Interviewer: The target is a thioredoxin-like fold domain-containing protein from Planctomycetota: MLEVIALLAVLGDGPGFFERGEVDFWNTRRRRAEPAAELWADSTAPPTVRRLLETPTAENARAYLAWQEARMSRLRTAMAAVEAARGPAPVLYFSREGCRWCALQEEELRDLEVTRVPPGSPLWERYGVTVTPTLVVDGKVLRGYTPRAALMKEMRRE

The starting design is a 64-residue minibinder: QYVEKVDFDGKPRRVRSPSGRVLTAAFTRDDDGIISLEADSEEGMEALNEALNNDEFDLLEIIQ

Predicted starting complex, target first:
């Protein structure tokens, strides 16, 4: 966003490449020297972006930031809907022989569908597992013993 | 002074958790770099596990 403002400043008095003669050889359109408007001449730019480019004030910058935050919120909602449509990811269980807490963890995993990761699997390094027991639920790494109530809470996070 | 910086030799050590709980624990590391933890009480194991669950293992402080 600061880069957008800096881009607007750079476009103001650039060399002749925005002063019509050279620019038109690519499309031969838009003869007026409005550098910021020409960069966003494609009308797909959101109104807050166009307004900021045309009139770079603190007020218009704040409007752009508010729009961007709302857009990110909408994207987060859409991604949650996509993940819900996919269903839950498998639960990965990392354990080792002779691990006291792993024996306790095994009791909490009774009747749950888990993928038991064998020794030597690249998944140990991929998830940064250095302590057992470790569970991975929907990409979240739960290091140490996880009681069944906490595990069920993580599995229900939708 | 912190657990991450000591030799993981299995000797019992007095440790303070990030939440302020004091316990006696032993730490070992196998050839694959996997750390095994053992406390001498259930309260101690809970304190270690709390630190692991919060990704605070490197904040365990050796008191001795």
């Amino acid at each position: 966003m600061l880069e957008v403002i800096a881009l607007l400043a750079v476009l103001g008095d650039g060399p002749g490449f925005f002063e019509r003669g050279e620019v038109d050889f690519w499309n031969t359109r838009r003869r007026r020297a409005e550098p910021a408007a020409e960069l966003w001449a494609d009308s797909t730019a959101p109104p807050t972006v166009r307004r900021l480019l045309e009139t770079p004030t603190a007020e218009n910058a704040r409007a752009y930031l508010a729009w961007q935050e709302a857009r990110m919120s909408r994207l987060r909602t859409a991604m949650a809907a996509v993940e819900a449509a996919r269903g839950p990811a498998p639960v990965l269980y990392f354990s080792r022989e002779g691990c006291r807490w792993c024996a306790l963890q095994e009791e909490e995993l009774r009747d749950l569908e888990v993928t038991r990761v064998p020794p030597g699997s690249p998944l140990w390094e991929r998830y940064g597992v250095t302590v057992t027991p470790t569970l991975v639920v929907d990409g979240k790494v739960l290091r140490g013993y996880t009681p069944r109530a906490a595990l069920m809470k993580e599995m229900r996070r939708e | 002074q912190y657990v991450e910086k000591v030799d993981f030799d299995g000797k019992p050590r007095r440790v303070r958790s990030p939440s302020g709980r004091v316990l006696t624990a032993a730490f070992t590391r196998d050839d694959d770099g996997i750390i095994s933890l053992e406390a001498d009480s259930e309260e101690g194991m809970e304190a270690l596990n709390e630190a692991l669950n919060n990704d605070e293992f490197d904040l365990l402080e050796i008191i001795q």

What does the site offer?

Designer: The target presents a loop running from V129 to P133, the basic residues R96, R100 and R143, and the aromatic rings of W101, W124 and Y145. Every structure and binding effect here is computed, not measured.

Interviewer: Does binding survive L37A, in the binder's third strand, intact?

Designer: No, it is predicted to weaken. Alanine removes most of a hydrophobic side chain, but neither version has a reliable placement on the target, so I can't point to a lost contact. The start remains the incumbent, the design each edit builds on.

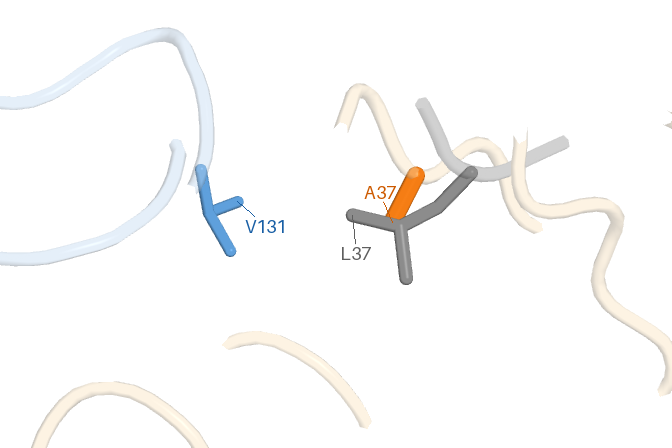
L37A is shown with target V131, with the old side chain gray, the new one orange and the target blue. Each close-up shows one of several predicted models, with close polar atoms joined by dashes; some don't hold up in repeat predictions, and the text doesn't count them.

Interviewer: After I35T, in the same strand, does the binder bind more or less avidly?

Designer: Less avidly, the prediction suggests, so I35 stays. Threonine keeps the branched shape but is smaller and more polar. With both poses uncertain, the cause remains open.

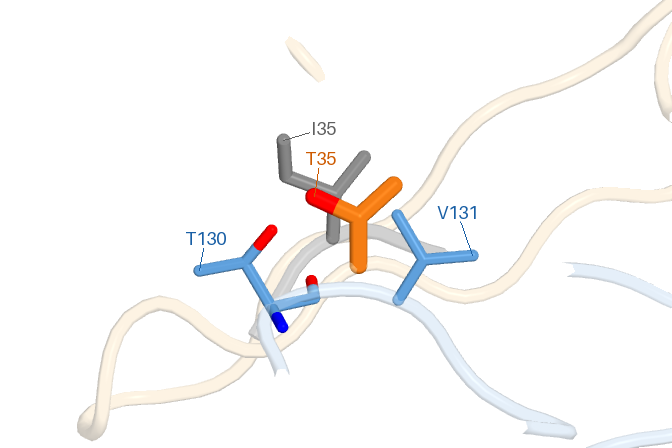
I35T is shown with target T130 and V131.

Interviewer: Following I34N, L37I and E38W in the third strand, plus N49V in the first helix, how does the design compare with the incumbent?

Designer: Its predicted binding is worse, and all four are dropped. They change polarity, shape and charge together, and there is no dependable pose to help separate their effects.

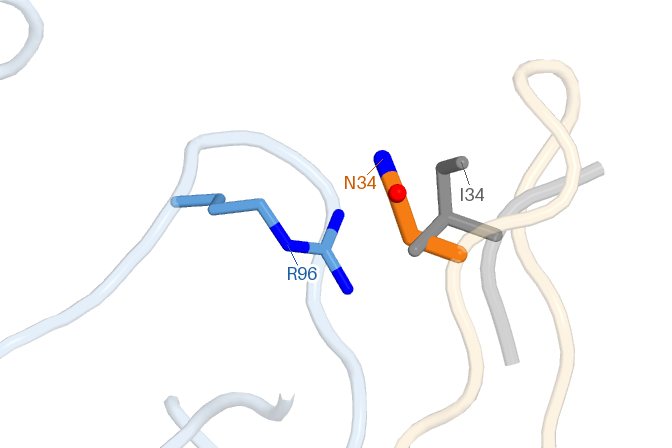
I34N is shown with target R96, with the old binder laid onto the new pose.

Interviewer: Does binding hold up under D30Q, E46M, N49Q and D55E?

Designer: No, it weakens in the prediction, so the start stands. The edits remove acids from the second strand and first helix, and lengthen a helix amide and a loop acid. How the binder sits is still unresolved, and no single edit can be blamed.

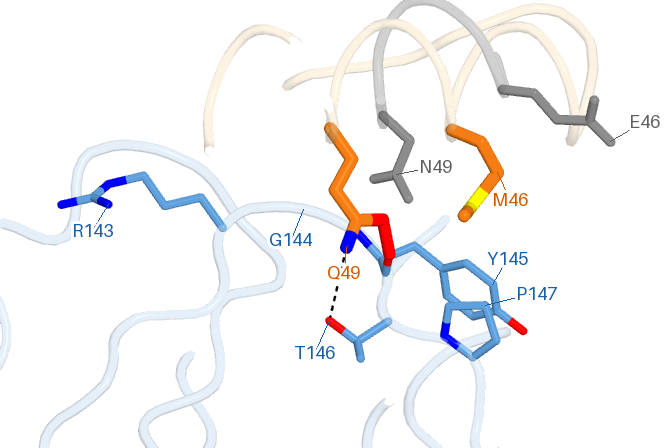
N49Q and E46M are shown with target residues R143 through P147.

Interviewer: After E38D, in the third strand, is binding more or less avid?

Designer: More avid, by the prediction, and this becomes the incumbent. The binder now has a well-defined pose, in which D38 lies against target R100 and W101, forming a salt bridge with the arginine and a hydrogen bond with the tryptophan. Aspartate has glutamate's charge but is one methylene shorter, which probably puts the carboxylate where both partners can reach it.

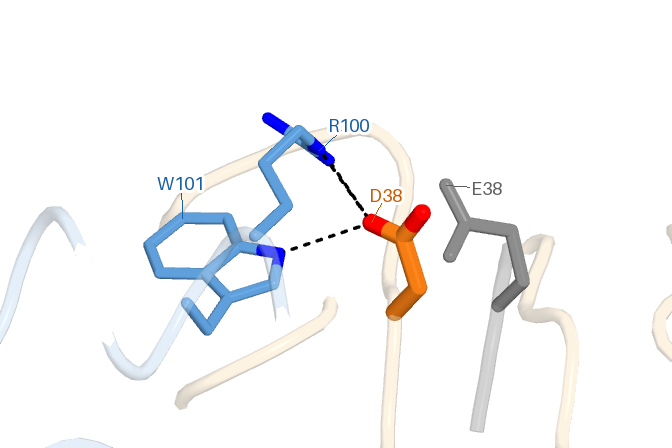
E38D is shown with target R100 and W101.

Interviewer: Following S17T, V22E, I35L and S36I, how does binding compare with the incumbent's?

Designer: It is computed to be better, and all four carry forward. Binder positions 17 and 22, in the first and second strands, make no lasting target contact before or after. L35, like the isoleucine, rests on target V131 and pairs its backbone with T130 and T132. I36 gives up serine's hydrogen bond to target T132, keeps the contact with C99 and adds R96.

Elsewhere, binder I34 gains target V131 and binder E42 gains target Y145, while binder N53 loses target L142. Broader packing may explain the gain, but no edit can be credited alone.

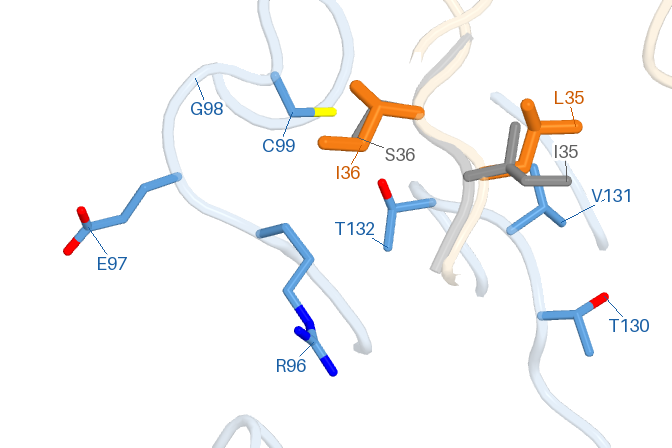
I35L and S36I are shown with target R96 through C99 and T130 through T132.

Interviewer: Does binding survive N53E, in the first helix, intact?

Designer: Yes, and it is predicted to improve, so E53 is kept. The asparagine leans on target R143 and hydrogen-bonds to its backbone, whereas the glutamate has no consistent partner on the target. The contacts don't explain this gain.

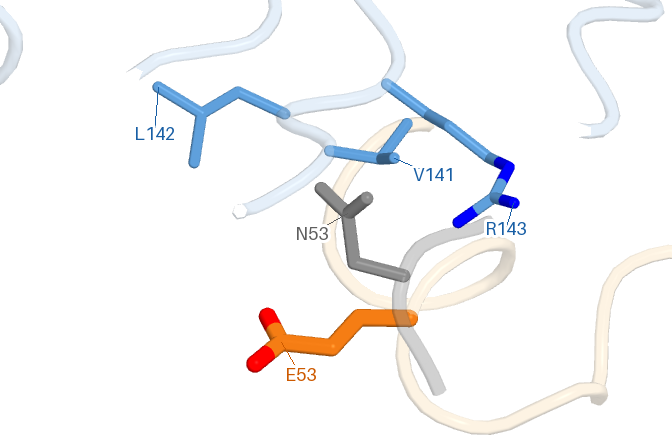
N53E is shown with target V141, L142 and R143.

Interviewer: After L35E, does the binder hold the target more or less avidly?

Designer: Far less avidly, as modelled, so leucine stays. L35 covers target V131 beside the backbone hydrogen bonds to T130 and T132, and with glutamate the pose becomes uncertain. Burying a charge against valine is probably too costly.

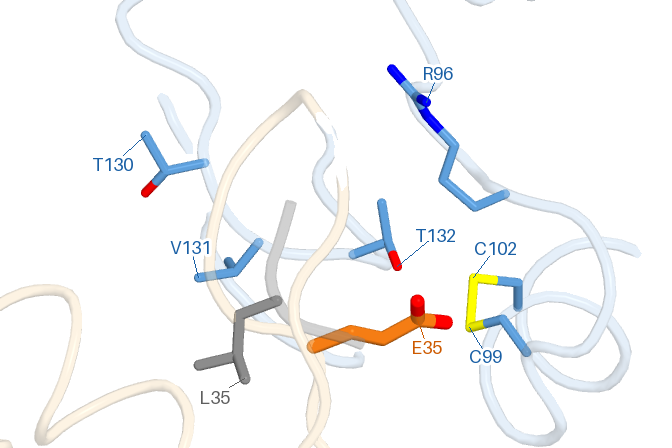
L35E is laid onto the earlier design's pose, with target residues including T130, V131 and T132.

Interviewer: Following D38E, how does the design compare with the incumbent?

Designer: It is expected to bind far worse, and D38 is retained. The aspartate engages target R100 and W101, while restoring glutamate leaves no trustworthy pose. Even after the intervening edits, the same charge on a longer side chain seems a poor substitute.

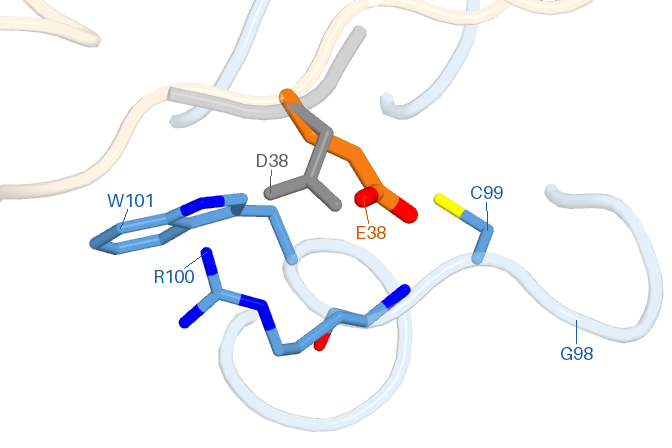
D38E is laid onto the earlier design's pose, with target G98 through W101.

Interviewer: Does binding come through L23F, in the second strand, intact?

Designer: Yes, and the prediction improves, making this the incumbent. Neither residue keeps contact with the target, and binder D38 stops packing against target W101, though their hydrogen bond remains. The larger ring might settle the binder's own fold, but the contacts give no explanation.

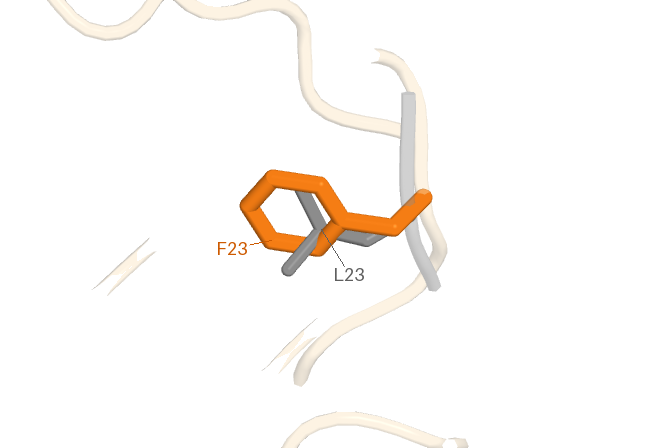
L23F is shown with no target residue close enough to be drawn.

Interviewer: After D30L, G33E, D38E and L52A together, is binding more or less avid?

Designer: Much less avid, the computation suggests, and the set is discarded. In the incumbent, binder D30 forms a salt bridge with target R96, G33 grazes target T130, D38 engages target R100 and W101, and L52 sits against target V131 and R143. The variant can't be placed reliably. D38E is already very damaging alone, so this says little about the other three.

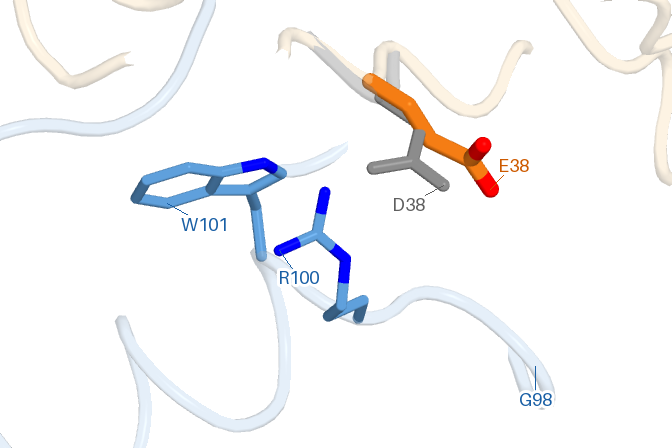
D38E is laid onto the earlier design's pose, with target G98, R100 and W101.

Interviewer: Following E42W, in the first helix, how does binding compare?

Designer: It is predicted to be far worse than the incumbent's, so E42 stays. The glutamate lies against target Y145, and tryptophan keeps that contact while adding W101. Extra contact doesn't account for a loss. The ring may be too bulky, or the negative charge may matter at a site bearing several arginines.

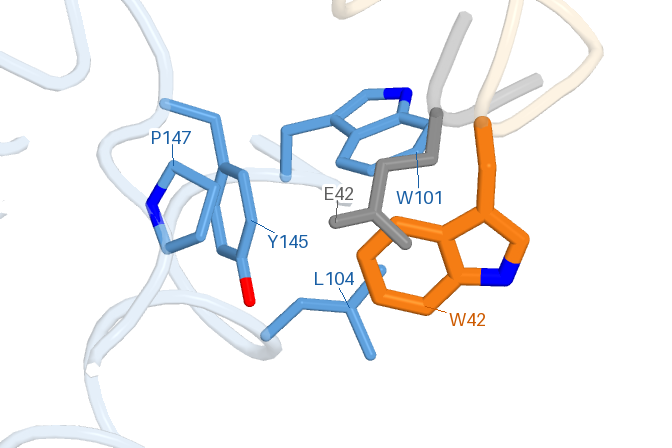
E42W is shown with target W101, L104, Y145 and P147.

Interviewer: Does binding survive L35Y intact?

Designer: No, modelled binding weakens sharply, and the edit is dropped. Tyrosine preserves the backbone pairing with target T130 and T132 and the contact with V131. It also presses on T130, and binder D38 regains its packing against target W101. Those contacts don't reveal the problem, though a large ring may fit awkwardly beside paired backbones.

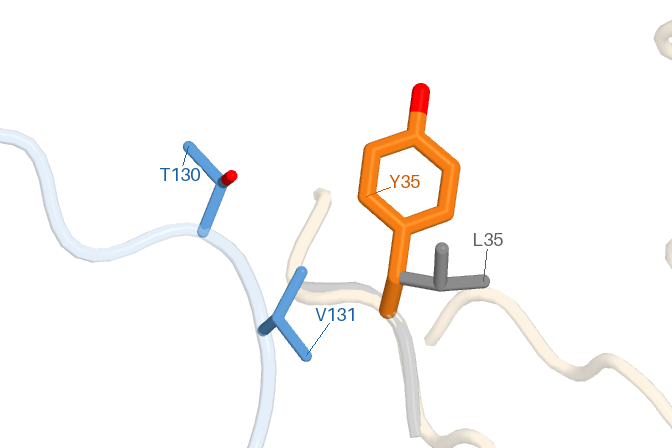
L35Y is shown with target T130 and V131.

Interviewer: After L52W, in the first helix, does the binder bind more or less avidly?

Designer: Far less avidly, by the prediction, so L52 remains. Both side chains meet target V131 and R143, so a change of partners isn't the cause. My inference is that the space suits leucine and accommodates a rigid indole poorly.

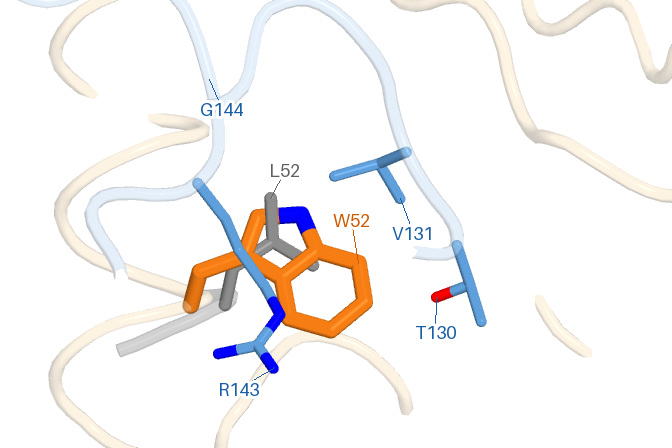
L52W is shown with target T130, V131, R143 and G144.

Interviewer: Following E42D, where does the design stand against the incumbent?

Designer: Its computed binding is much worse, and the incumbent is unchanged. Glutamate reaches target Y145, but with aspartate the whole pose is in doubt. Since the charge is the same, length or aspartate's lower helix propensity may be responsible. The substitution favored at binder position 38 is disfavored here.

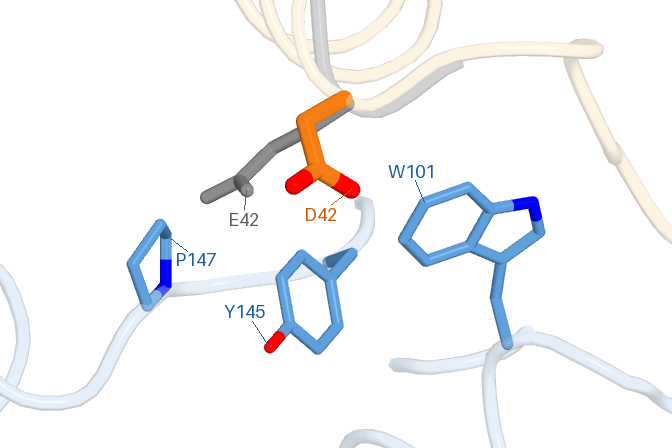
E42D is laid onto the earlier design's pose, with target W101, Y145 and P147.

Interviewer: Does binding withstand L37V?

Designer: No, it is predicted to weaken greatly, so leucine is kept. L37 nestles against target V131 and pairs its backbone with T132. Valine loses that pairing and only brushes target W101 and V131. Binder D38 also loses its hydrogen bond to W101, and binder E42 and M45 come away from target Y145. Leucine's reach and shape appear to help seat both strand and helix.

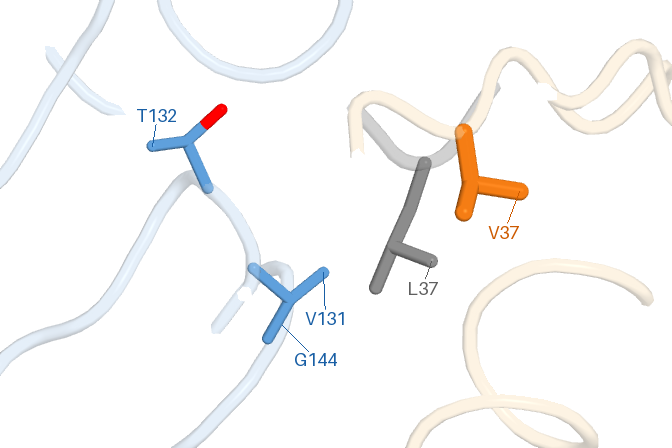
L37V is shown with target V131, T132 and G144.

Interviewer: After E42K, is binding more or less avid?

Designer: Far less avid in the prediction, and the edit isn't kept. Lysine rests on target W101 instead of Y145 and reverses the charge. Taken with tryptophan and aspartate, this suggests that the position needs glutamate's combination of length and negative charge.

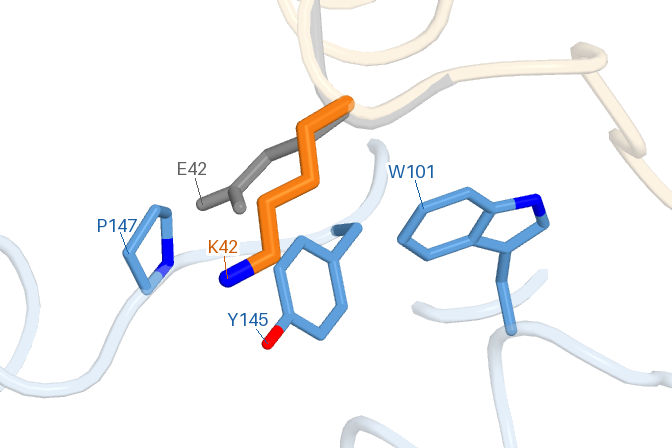
E42K is shown with target W101, Y145 and P147.

Interviewer: Which design is best overall?

Designer: The one reached with L23F, which also carries S17T, V22E, I35L, S36I, E38D and N53E. It is predicted to bind far better than the start, with a confidently modelled interface. Its sequence is: QYVEKVDFDGKPRRVRTPSGREFTAAFTRDDDGILILDADSEEGMEALNEALENDEFDLLEIIQ

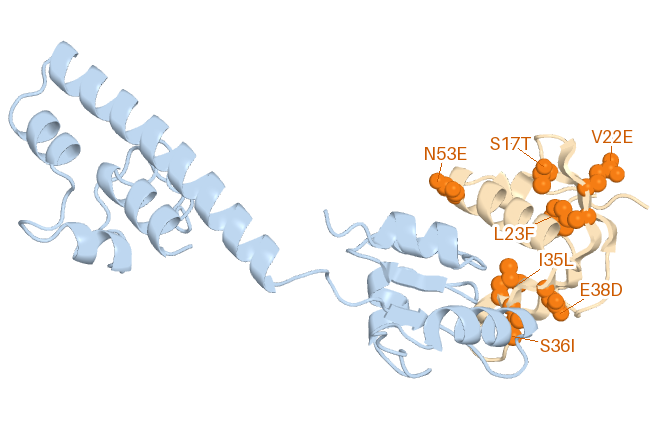
The whole final complex is shown with the target pale blue, the binder pale orange and the side chains that differ from the start as orange spheres.

Interviewer: What does this target want from a binder?

Designer: The predictions favor a strand that pairs its backbone with target T130 and T132, with medium-sized aliphatic side chains around V131. Binder L35 and L37 provide the pairing, and I34 and L52 join them against that valine. Binder I36 lies against target R96 and C99, though its own contribution isn't isolated.

Around that center, they favor closely fitted acids: aspartate at binder position 38 for target R100 and W101, and glutamate at 42 for target Y145. The final model also has binder D30 and D32 forming salt bridges with target R96, and the backbone of binder A39 hydrogen-bonding to target R100 and W101. From the binder's helix, M45 meets target W101 and Y145, and N49 hydrogen-bonds to the Y145 backbone. Binder F23 and E53 are favored without any persistent target contact.

The predictions argue against a charged, polar or bulky aromatic residue at binder position 35, a smaller one at 37, and tryptophan at 52. They also disfavor glutamate at 38, and aspartate, lysine or tryptophan at 42. At this site, keeping a charge or adding a contact can still cost predicted binding when the side chain's size changes.